# Fitting a nanobody to ribosomal protein uS9

This site on small ribosomal subunit protein uS9 mixes acidic and polar groups with nonpolar side chains and glycine-containing loops. A binder has to cover the greasy parts without leaving charges or backbone groups stripped of water and unpaired.

Target sequence: MAQVQYQGTGRRKNSVARVRLVPGTGKITMNGKPAEEYIPFANIREDMVQPFGVTETKGQYDVFVNVNGGGFSGQAGATRHGIARALLEVDPDFRGVLKSTGLLTRDARMKERKKPGLKKARKASQFSKR

Starting nanobody: QVQLVESGGSLVQPGGSLRLSCAASGRTLSGYVIGWFRQAPGKEREFVAAIMWAGGNTNYADSAKGRFTLSRDNTKNTVYLQMNSLKPDDTAVYYCAAARTAPRLKRASLVDYWGQGTQVTVSS

The two are predicted to dock like this:
């Protein structure tokens, strides 16, 4: 039996996320675990699901993510990018709003080797904004 | 591939209540948002309410909030619009509609499937 499914691959820094959207209730599963367990930081999870907000599709899809590389912030960014790309399969008309809010911009070309300021948590992070 | 059949339209007095039904048939509804538009004489179709089939989340136009309730019955593939406190301004042909996303269902030109409509008349 065929199921409705939309897919997108996202990247952020060293992280790669393969995202699948299935009609559902908004549940997010990352690497086999609930997103709340996988990324225990609510602000990061809220940023991750931003594409559903700008397309007004909150609660319409369950999300399944296979993600690797990087830390929680990078993996959430990769997931956000993958969700945005999967939403283009849902409706190509979403491209305008997703593009204008920067959610389709890939940063897969980010090389982490020379960004030493990114290791500093909150003390000096104001200088490494990019 | 989705067929929508409305029923339940009737003449009611102001302040009365009415329940509209939309029976949906077709391959799968899980990828759709189902809802209602209405068209008063001489006016364009306007959005009334929508429900996401898979998740059950609802959305209402301002004119319907607090008076209309949308629900679904998965076993009958049917969406219900319970209309309370009806006003003469609610007089219209009510159309069941289906689209793949909530934004598409809010604009009549983007709806994928329409029913034939059922007449609701609120008059003394």
């Amino acid at each position: 039996m065929a199921q409705v499914q939309y897919q997108g691959t996202g990247r952020r820094k060293n992280s790669v996320a393969r995202v699948r959207l299935v009609p559902g209730t908004g549940k997010i599963t990352m690497n086999g675990k609930p997103a709340e367990e996988y990324i225990p930081f609510a602000n990061i999870r809220e940023d991750m699901v931003q594409p559903f907000g700008v397309t007004e599709t909150k609660g319409q899809y369950d999300v399944f993510v296979n993600v690797n590389g990087g830390g929680f912030s990078g993996q959430a960014g990769a997931t956000r990018h993958g969700i945005a790309r999967a939403l283009l399969e849902v409706d190509p008309d979403f491209r305008g709003v997703l593009k204008s809010t920067g959610l389709l911009t890939r940063d897969a070309r980010m090389k982490e080797r020379k960004k030493p300021g990114l290791k500093k948590a909150r003390k000096a992070s104001q200088f490494s904004k990019r | 591939q989705v067929q929508l059949v409305e029923s339940g339209g009737s003449l009611v007095q102001p302040g009365g209540s009415l329940r509209l039904s939309c029976a949906a048939s077709g391959r799968t509804l899980s990828g759709y948002v189902i809802g209602w538009f209405r068209q008063a004489p001489g006016k364009e179709r306007e959005f009334v309410a929508a429900i996401m089939w898979a998740g059950g989340n609802t959305n209402y136009a301002d004119s319907a909030k607090g008076r209309f309730t949308l629900s679904r019955d998965n076993t009958k593939n049917t969406v219900y619009l319970q209309m309370n406190s009806l006003k003469p301004d609610d007089t219209a042909v009510y159309y069941c509609a289906a689209a793949r996303t909530a934004p598409r269902l809010k604009r009549a030109s983007l709806v994928d499937y329409w029913g034939q409509g059922t007449q609701v008349t609120v008059s003394s």

All structures and binding effects here are a prediction model's presumably sensible estimates, not measurements. Numbering is sequential along each chain, without an antibody scheme. Each mutant is built on the current lead, initially the starting nanobody. Target residues are marked as such; all others belong to the binder.

## G31R, M52R, N57D and P103T

Met52 rests on target Gln60 and Pro103 on target Phe94, while Gly31 and Asn57 only graze the surface. What do more polar replacements do?

Result: The mutant underperforms the current lead in silico. It cannot be placed reliably, perhaps because nonpolar packing is lost.

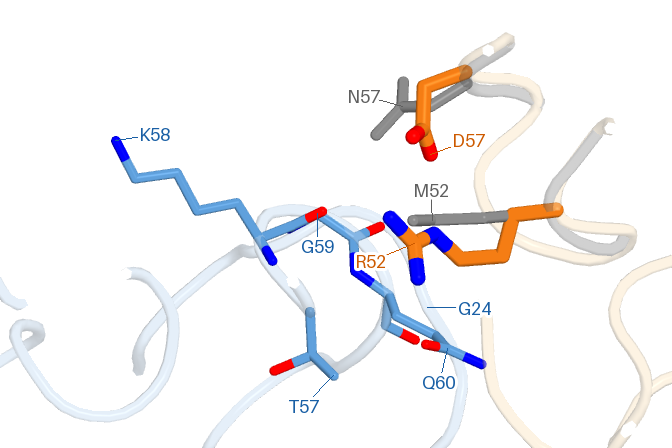
M52R and N57D overlaid on the earlier pose near target Lys58 and Gln60, with old side chains gray, new ones orange and target residues blue. In every panel, a dashed line is a polar contact in that particular model; a bond that most other predictions lack is treated as absent in the text.

## R100E and P103S

In CDR3, Arg100 makes a backbone hydrogen bond with target Gln60, and Pro103 meets target Phe94. How does a charge reversal fare alongside serine?

Result: In silico, the pair underperforms. Its position is uncertain; glutamate may be repelled by the site's acids, or serine may loosen the loop.

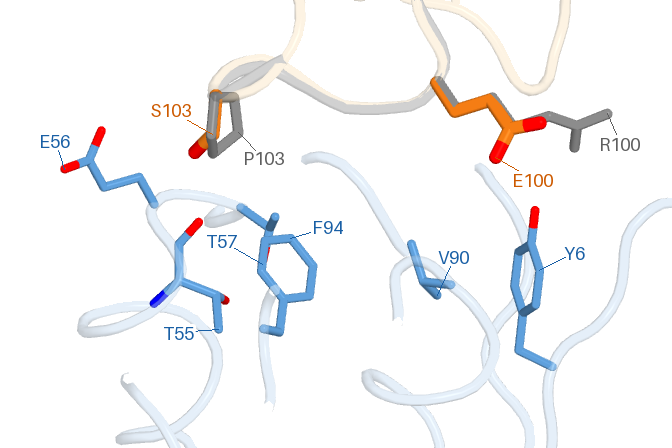
P103S and R100E on the earlier pose, near target Glu56, Val90 and Phe94.

## V33Y, A54F and T101Q

Val33 brushes target Gln60, Ala54 lies against target Pro23 and Gly24, and Thr101 meets target Phe94. What happens when all three grow?

Result: The current lead outperforms this mutant in silico. No dependable complex emerges, and crowding is one possible cause.

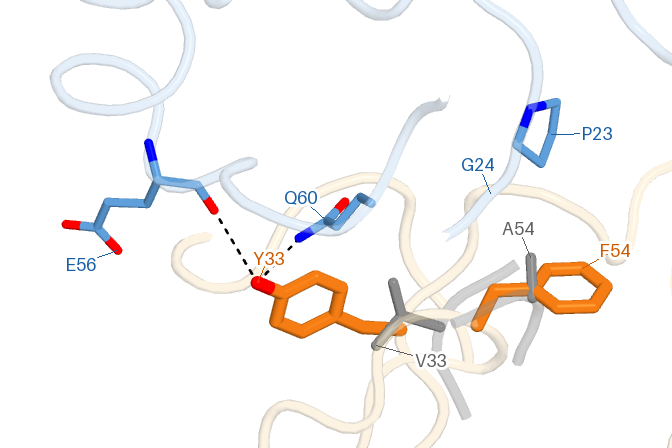
A54F and V33Y beside target Pro23, Gly24 and Gln60.

## A54G, G55S and K106R

Ala54 touches target Pro23 and Gly24, Gly55 hydrogen-bonds backbone to backbone with that glycine, and Lys106 forms a salt bridge with target Glu56. Do conservative substitutions matter here?

Result: The mutant roughly matches the current lead in silico and is not kept. Gly54 makes only light contact, Ser55 shifts its backbone bond to target Gly59, and Arg106 preserves the salt bridge. Gly31 gains a backbone hydrogen bond with target Gln60, so gains and losses may cancel.

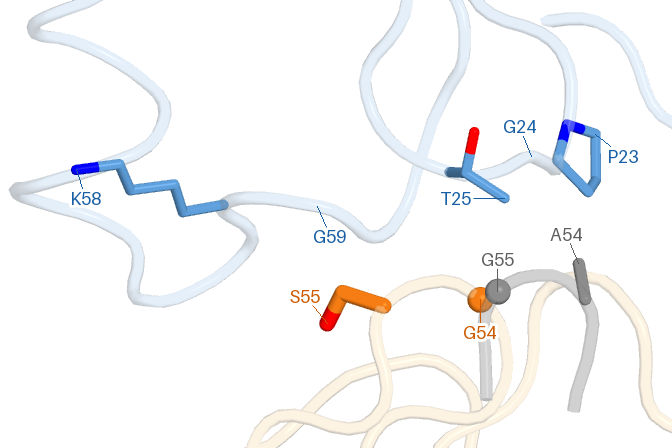
G55S and A54G beside target Pro23, Gly24 and Gly59.

## G31N and R104Y

Gly31 skims target Pro23 and Gln60, while Arg104 forms salt bridges with target Asp91 and Asp93. How do an amide and an aromatic ring compare?

Result: They underperform in silico, leaving the docking uncertain. Tyrosine cannot balance the aspartates' charge, a plausible cost.

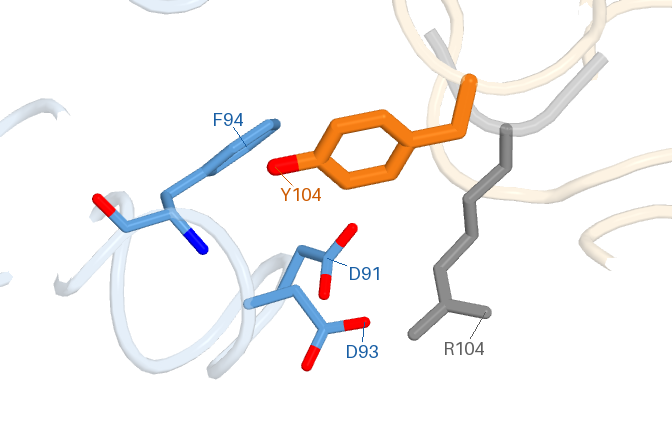
R104Y on the earlier pose, near target Asp91, Asp93 and Phe94.

## G31S, V33T and N57R

Gly31 and Val33 lightly touch target Gln60, and Asn57 skirts target Lys58 and Gly59. What does added polarity do at these margins?

Result: This combination underperforms in silico and finds no convincing placement. Arg57 might be repelled by target Lys58.

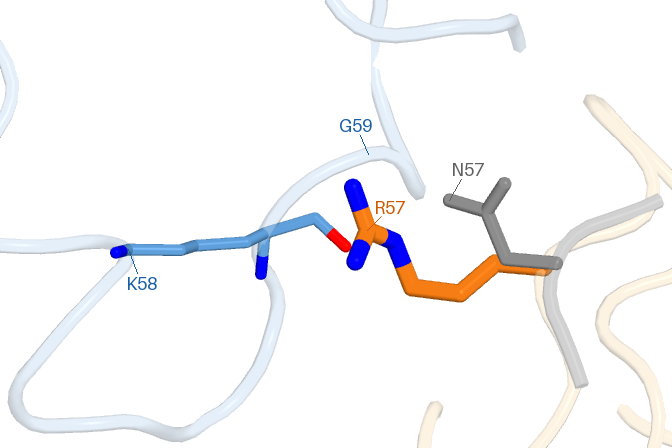
N57R on the earlier pose, beside target Lys58 and Gly59.

## G31V and N57L

Gly31 in CDR1 only grazes target Pro23 and Gln60, as Asn57 in CDR2 does target Lys58 and Gly59. What if both become hydrophobic?

Result: The mutant outperforms in silico and becomes the current lead. Val31 reaches target Val4 and Leu57 settles against target Gly59, although Gly55 loses its bond to target Gly24. The added nonpolar packing probably outweighs that loss, but neither substitution can be credited alone.

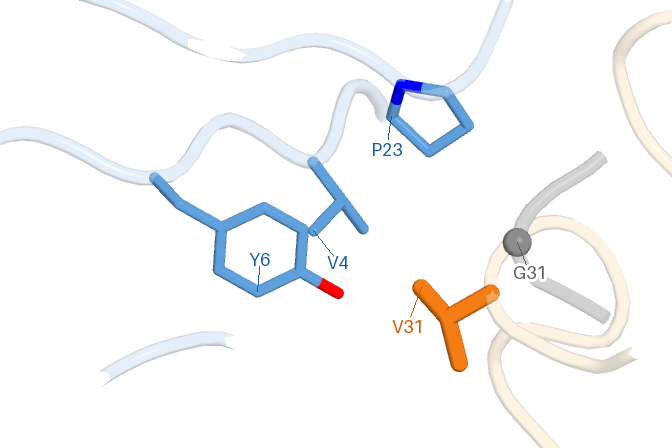
G31V with target Val4, Tyr6 and Pro23.

## L57M, R104Y and R107G

Leu57 lies on target Gly59, Arg104 pairs with target Asp91 and Asp93, and Arg107 has no lasting partner. What follows from adding methionine and removing both charges?

Result: In silico, the mutant underperforms badly and has no clear binding mode. R104Y recurs here, making the lost salt bridges a leading suspect.

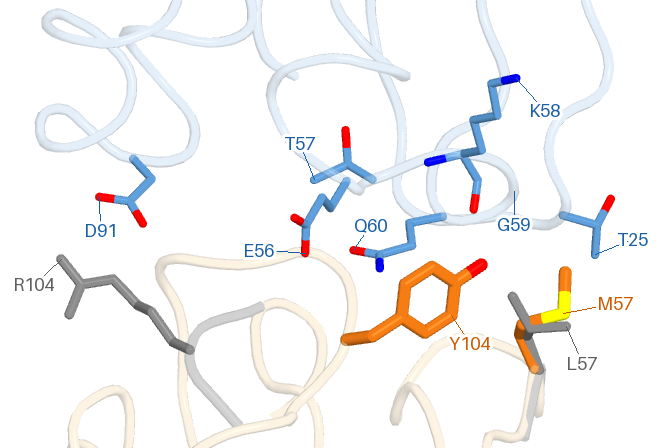
R104Y and L57M on the earlier pose, near target Gly59 and Asp91.

## S30V, M52S, T101V and K106R

Ser30 brushes target Pro23, Met52 contacts target Gln60, and Thr101 meets target Phe94. Lys106 now lacks a regular partner. How does redistributing the nonpolar groups play out?

Result: This mutant outperforms the current lead in silico, and all four substitutions carry forward. Val101 touches target Thr57 as well as Phe94, so trading a hydroxyl for a methyl may suit this patch. Val30 stays peripheral, Ser52 and Arg106 make no persistent contact, and Arg104 keeps its salt bridges but loses its packing against target Asp91.

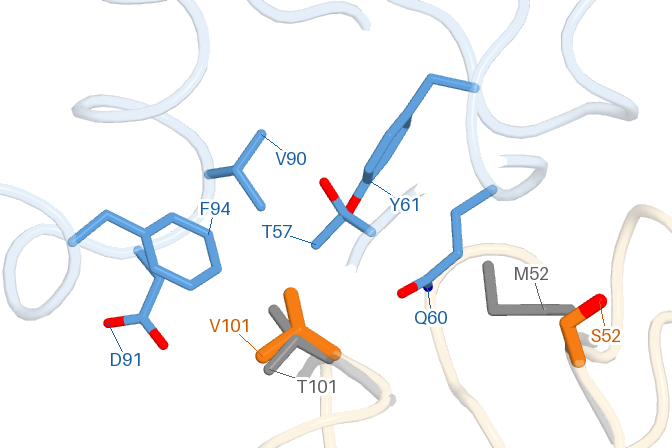
T101V and M52S with target Thr57, Gln60 and Phe94.

## Y32I, A54R, P103R and R104A

Tyr32 has no stable contact, Ala54 meets target Pro23, Pro103 now leans on target Glu56, and Arg104 bridges target Asp91 and Asp93. What happens when positive charge is relocated?

Result: The mutant underperforms by a wide margin in silico. Its placement is unresolved, suggesting that the new arginines do not replace the original pairing.

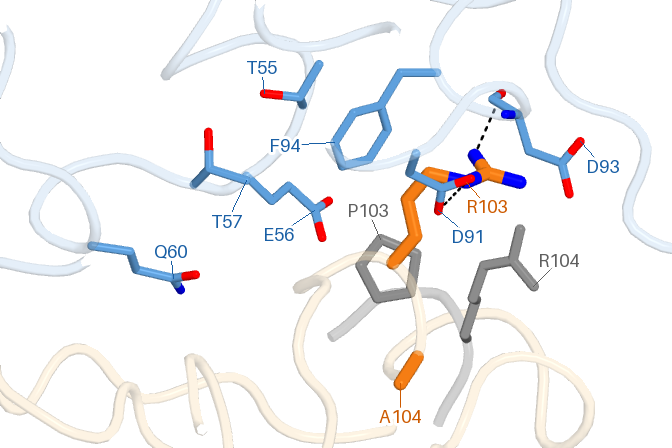
P103R and R104A near target Glu56, Asp91 and Asp93.

## V30S, A54R, G55S and R100P

Ala54 rests on target Pro23, which Val30 grazes. Gly55 skims target Gly24 and Thr25, and Arg100 now only brushes target Gln60, Tyr61 and Val90. How do these mostly light contacts respond?

Result: The current lead far outperforms the mutant in silico. No trustworthy arrangement appears; proline might distort CDR3, though the other substitutions could contribute.

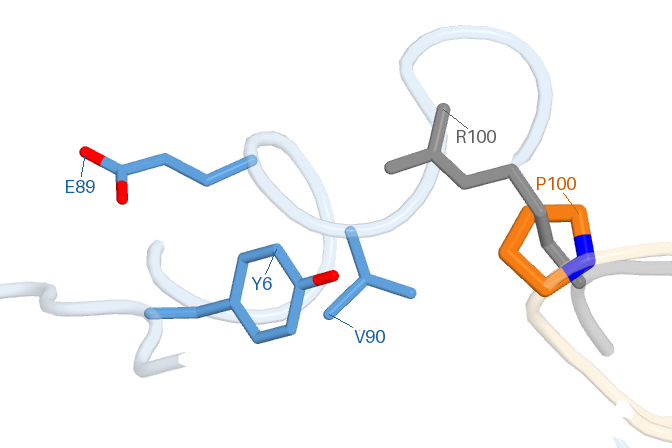
R100P near target Tyr6, Glu89 and Val90.

## A54G, G55S and R100F

Ala54 contacts target Pro23, while Gly55 borders target Gly24 and Arg100 borders target Val90. What does phenylalanine do alongside small CDR2 substitutions?

Result: This trio underperforms heavily in silico, with no settled orientation. A54G and G55S appeared in an earlier neutral mutant, which casts suspicion on R100F, but the background has changed.

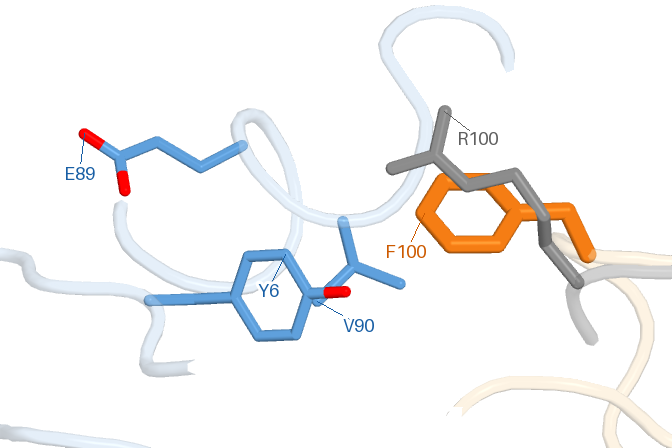
R100F on the earlier pose, near target Tyr6, Glu89 and Val90.

## A54G and P103G

Ala54 sits against target Pro23, and Pro103 against target Glu56. What if both become glycine?

Result: In silico, the pair strongly underperforms and cannot be docked with confidence. Glycine removes packing surface and frees the backbone, probably making the loops harder to order.

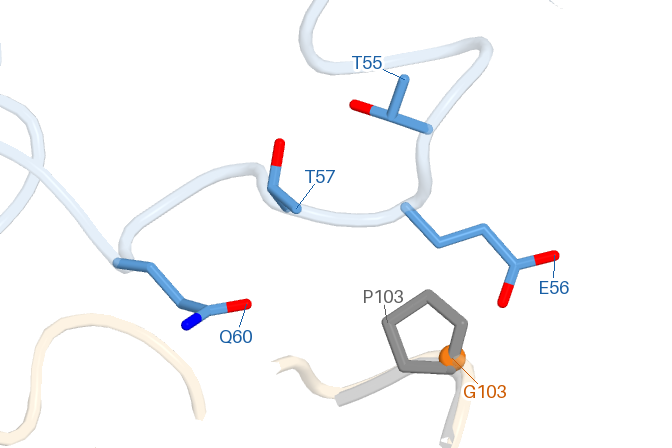
P103G beside target Thr55, Glu56 and Thr57.

## T28L, L57I and R104H

Thr28 touches target Val4, Leu57 covers target Gly59, and Arg104 engages target Asp91 and Asp93. How do branched hydrocarbons and a histidine fare?

Result: They underperform sharply in silico, and the interface is undefined. Histidine, shorter than arginine and mostly neutral, is probably a poor partner for the aspartates.

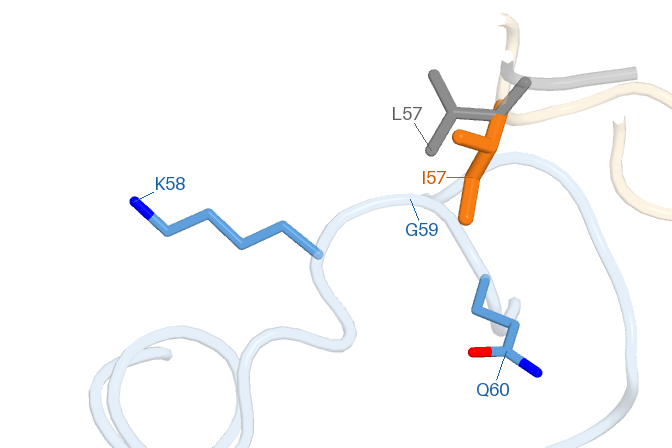
L57I beside target Lys58, Gly59 and Gln60.

## V30W and G55S

Val30 has only glancing contact with target Pro23, as does Gly55 with target Gly24 and Thr25. What does extra bulk bring?

Result: The mutant greatly underperforms in silico. With no reliable complex to inspect, the contacts do not explain why.

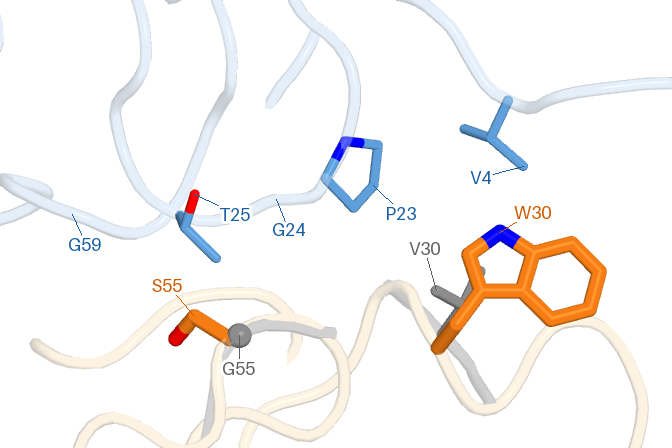
V30W and G55S on the earlier pose, near target Val4, Pro23 and Gly24.

## V30S, A54H and A102F

Val30 grazes target Pro23, Ala54 rests on it, and Ala102 makes a backbone hydrogen bond with target Gln60. What comes of restoring serine and adding two rings?

Result: The mutant outperforms by a wide margin in silico and becomes the current lead. His54 spans target Pro23 and Gly24, Ser30 remains marginal, and Phe102 only skims target Glu56 and Gln60.

Elsewhere, Val33 now presses on target Gln60, and Arg100 regains its backbone hydrogen bond there. Leu57 moves from target Gly59 to Thr57, while Thr28 leaves target Val4. The gain may reflect histidine's broader contact or a general reseating of the loops; no mutant separates these.

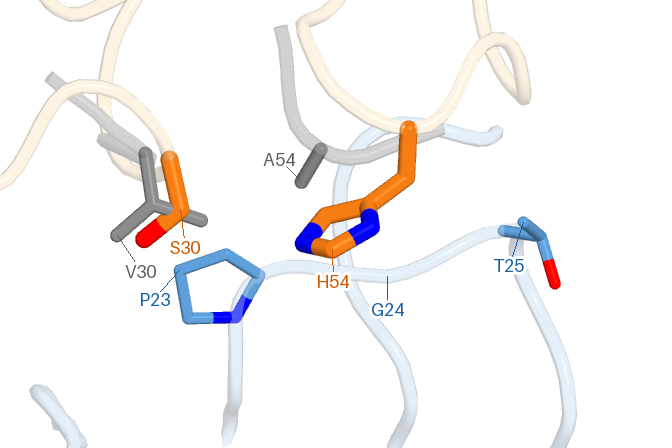
A54H and V30S beside target Pro23, Gly24 and Thr25.

## G56D, R100A and P103K

Gly56 brushes the target loops around Gly24 and Gly59, Arg100 bonds with target Gln60, and Pro103 lies against target Glu56 and Phe94. What does rearranging the charges do?

Result: In silico, this mutant underperforms severely. Its position is indeterminate, possibly because CDR3 loses both proline's rigidity and arginine's support.

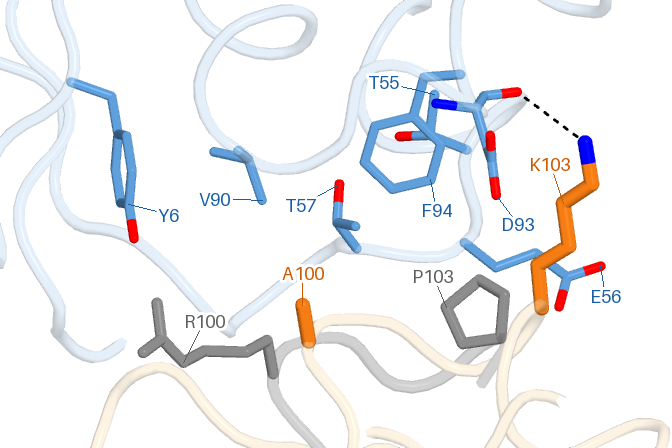
P103K and R100A near target Glu56, Val90 and Phe94.

## What the predictions favor

The best design is the V30S, A54H and A102F mutant, which far outperforms the starting nanobody in silico. It carries G31V, M52S, A54H, N57L, T101V, A102F and K106R, with position 30 back to serine, and its interface is confidently predicted.

Final sequence: QVQLVESGGSLVQPGGSLRLSCAASGRTLSVYVIGWFRQAPGKEREFVAAISWHGGLTNYADSAKGRFTLSRDNTKNTVYLQMNSLKPDDTAVYYCAAARVFPRLRRASLVDYWGQGTQVTVSS

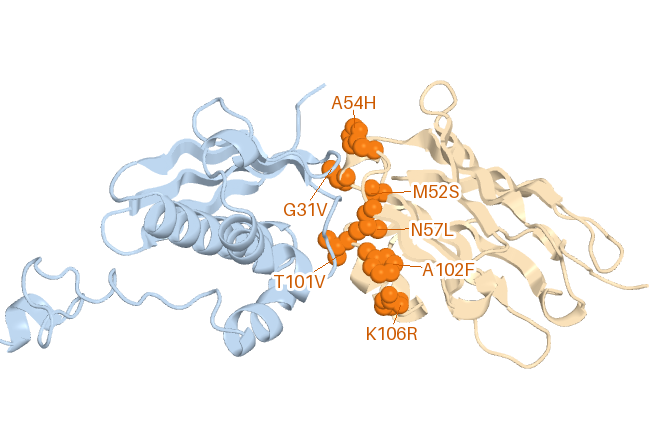
The final complex, with the target pale blue, the binder pale orange and side chains that differ from the start as orange spheres.

The predictions favor positive side chains directly facing the acids: Arg104 at target Asp91 and Asp93, and arginine or lysine at position 106 near target Glu56. They favor compact nonpolar Val101 and Pro103 over target Phe94, with Arg100 retained at target Gln60. Around this CDR3 core, aliphatic Val31, Val33 and Leu57 meet target Val4, Gln60 and Thr57 respectively, and the His54 ring covers target Pro23 and Gly24.

The predictions disfavor replacing Arg100, Pro103 or Arg104, introducing polar residues at position 31, and placing a charge at position 57. Every mutant with such a substitution underperforms in silico, although each also carries other changes, so these preferences remain inferences.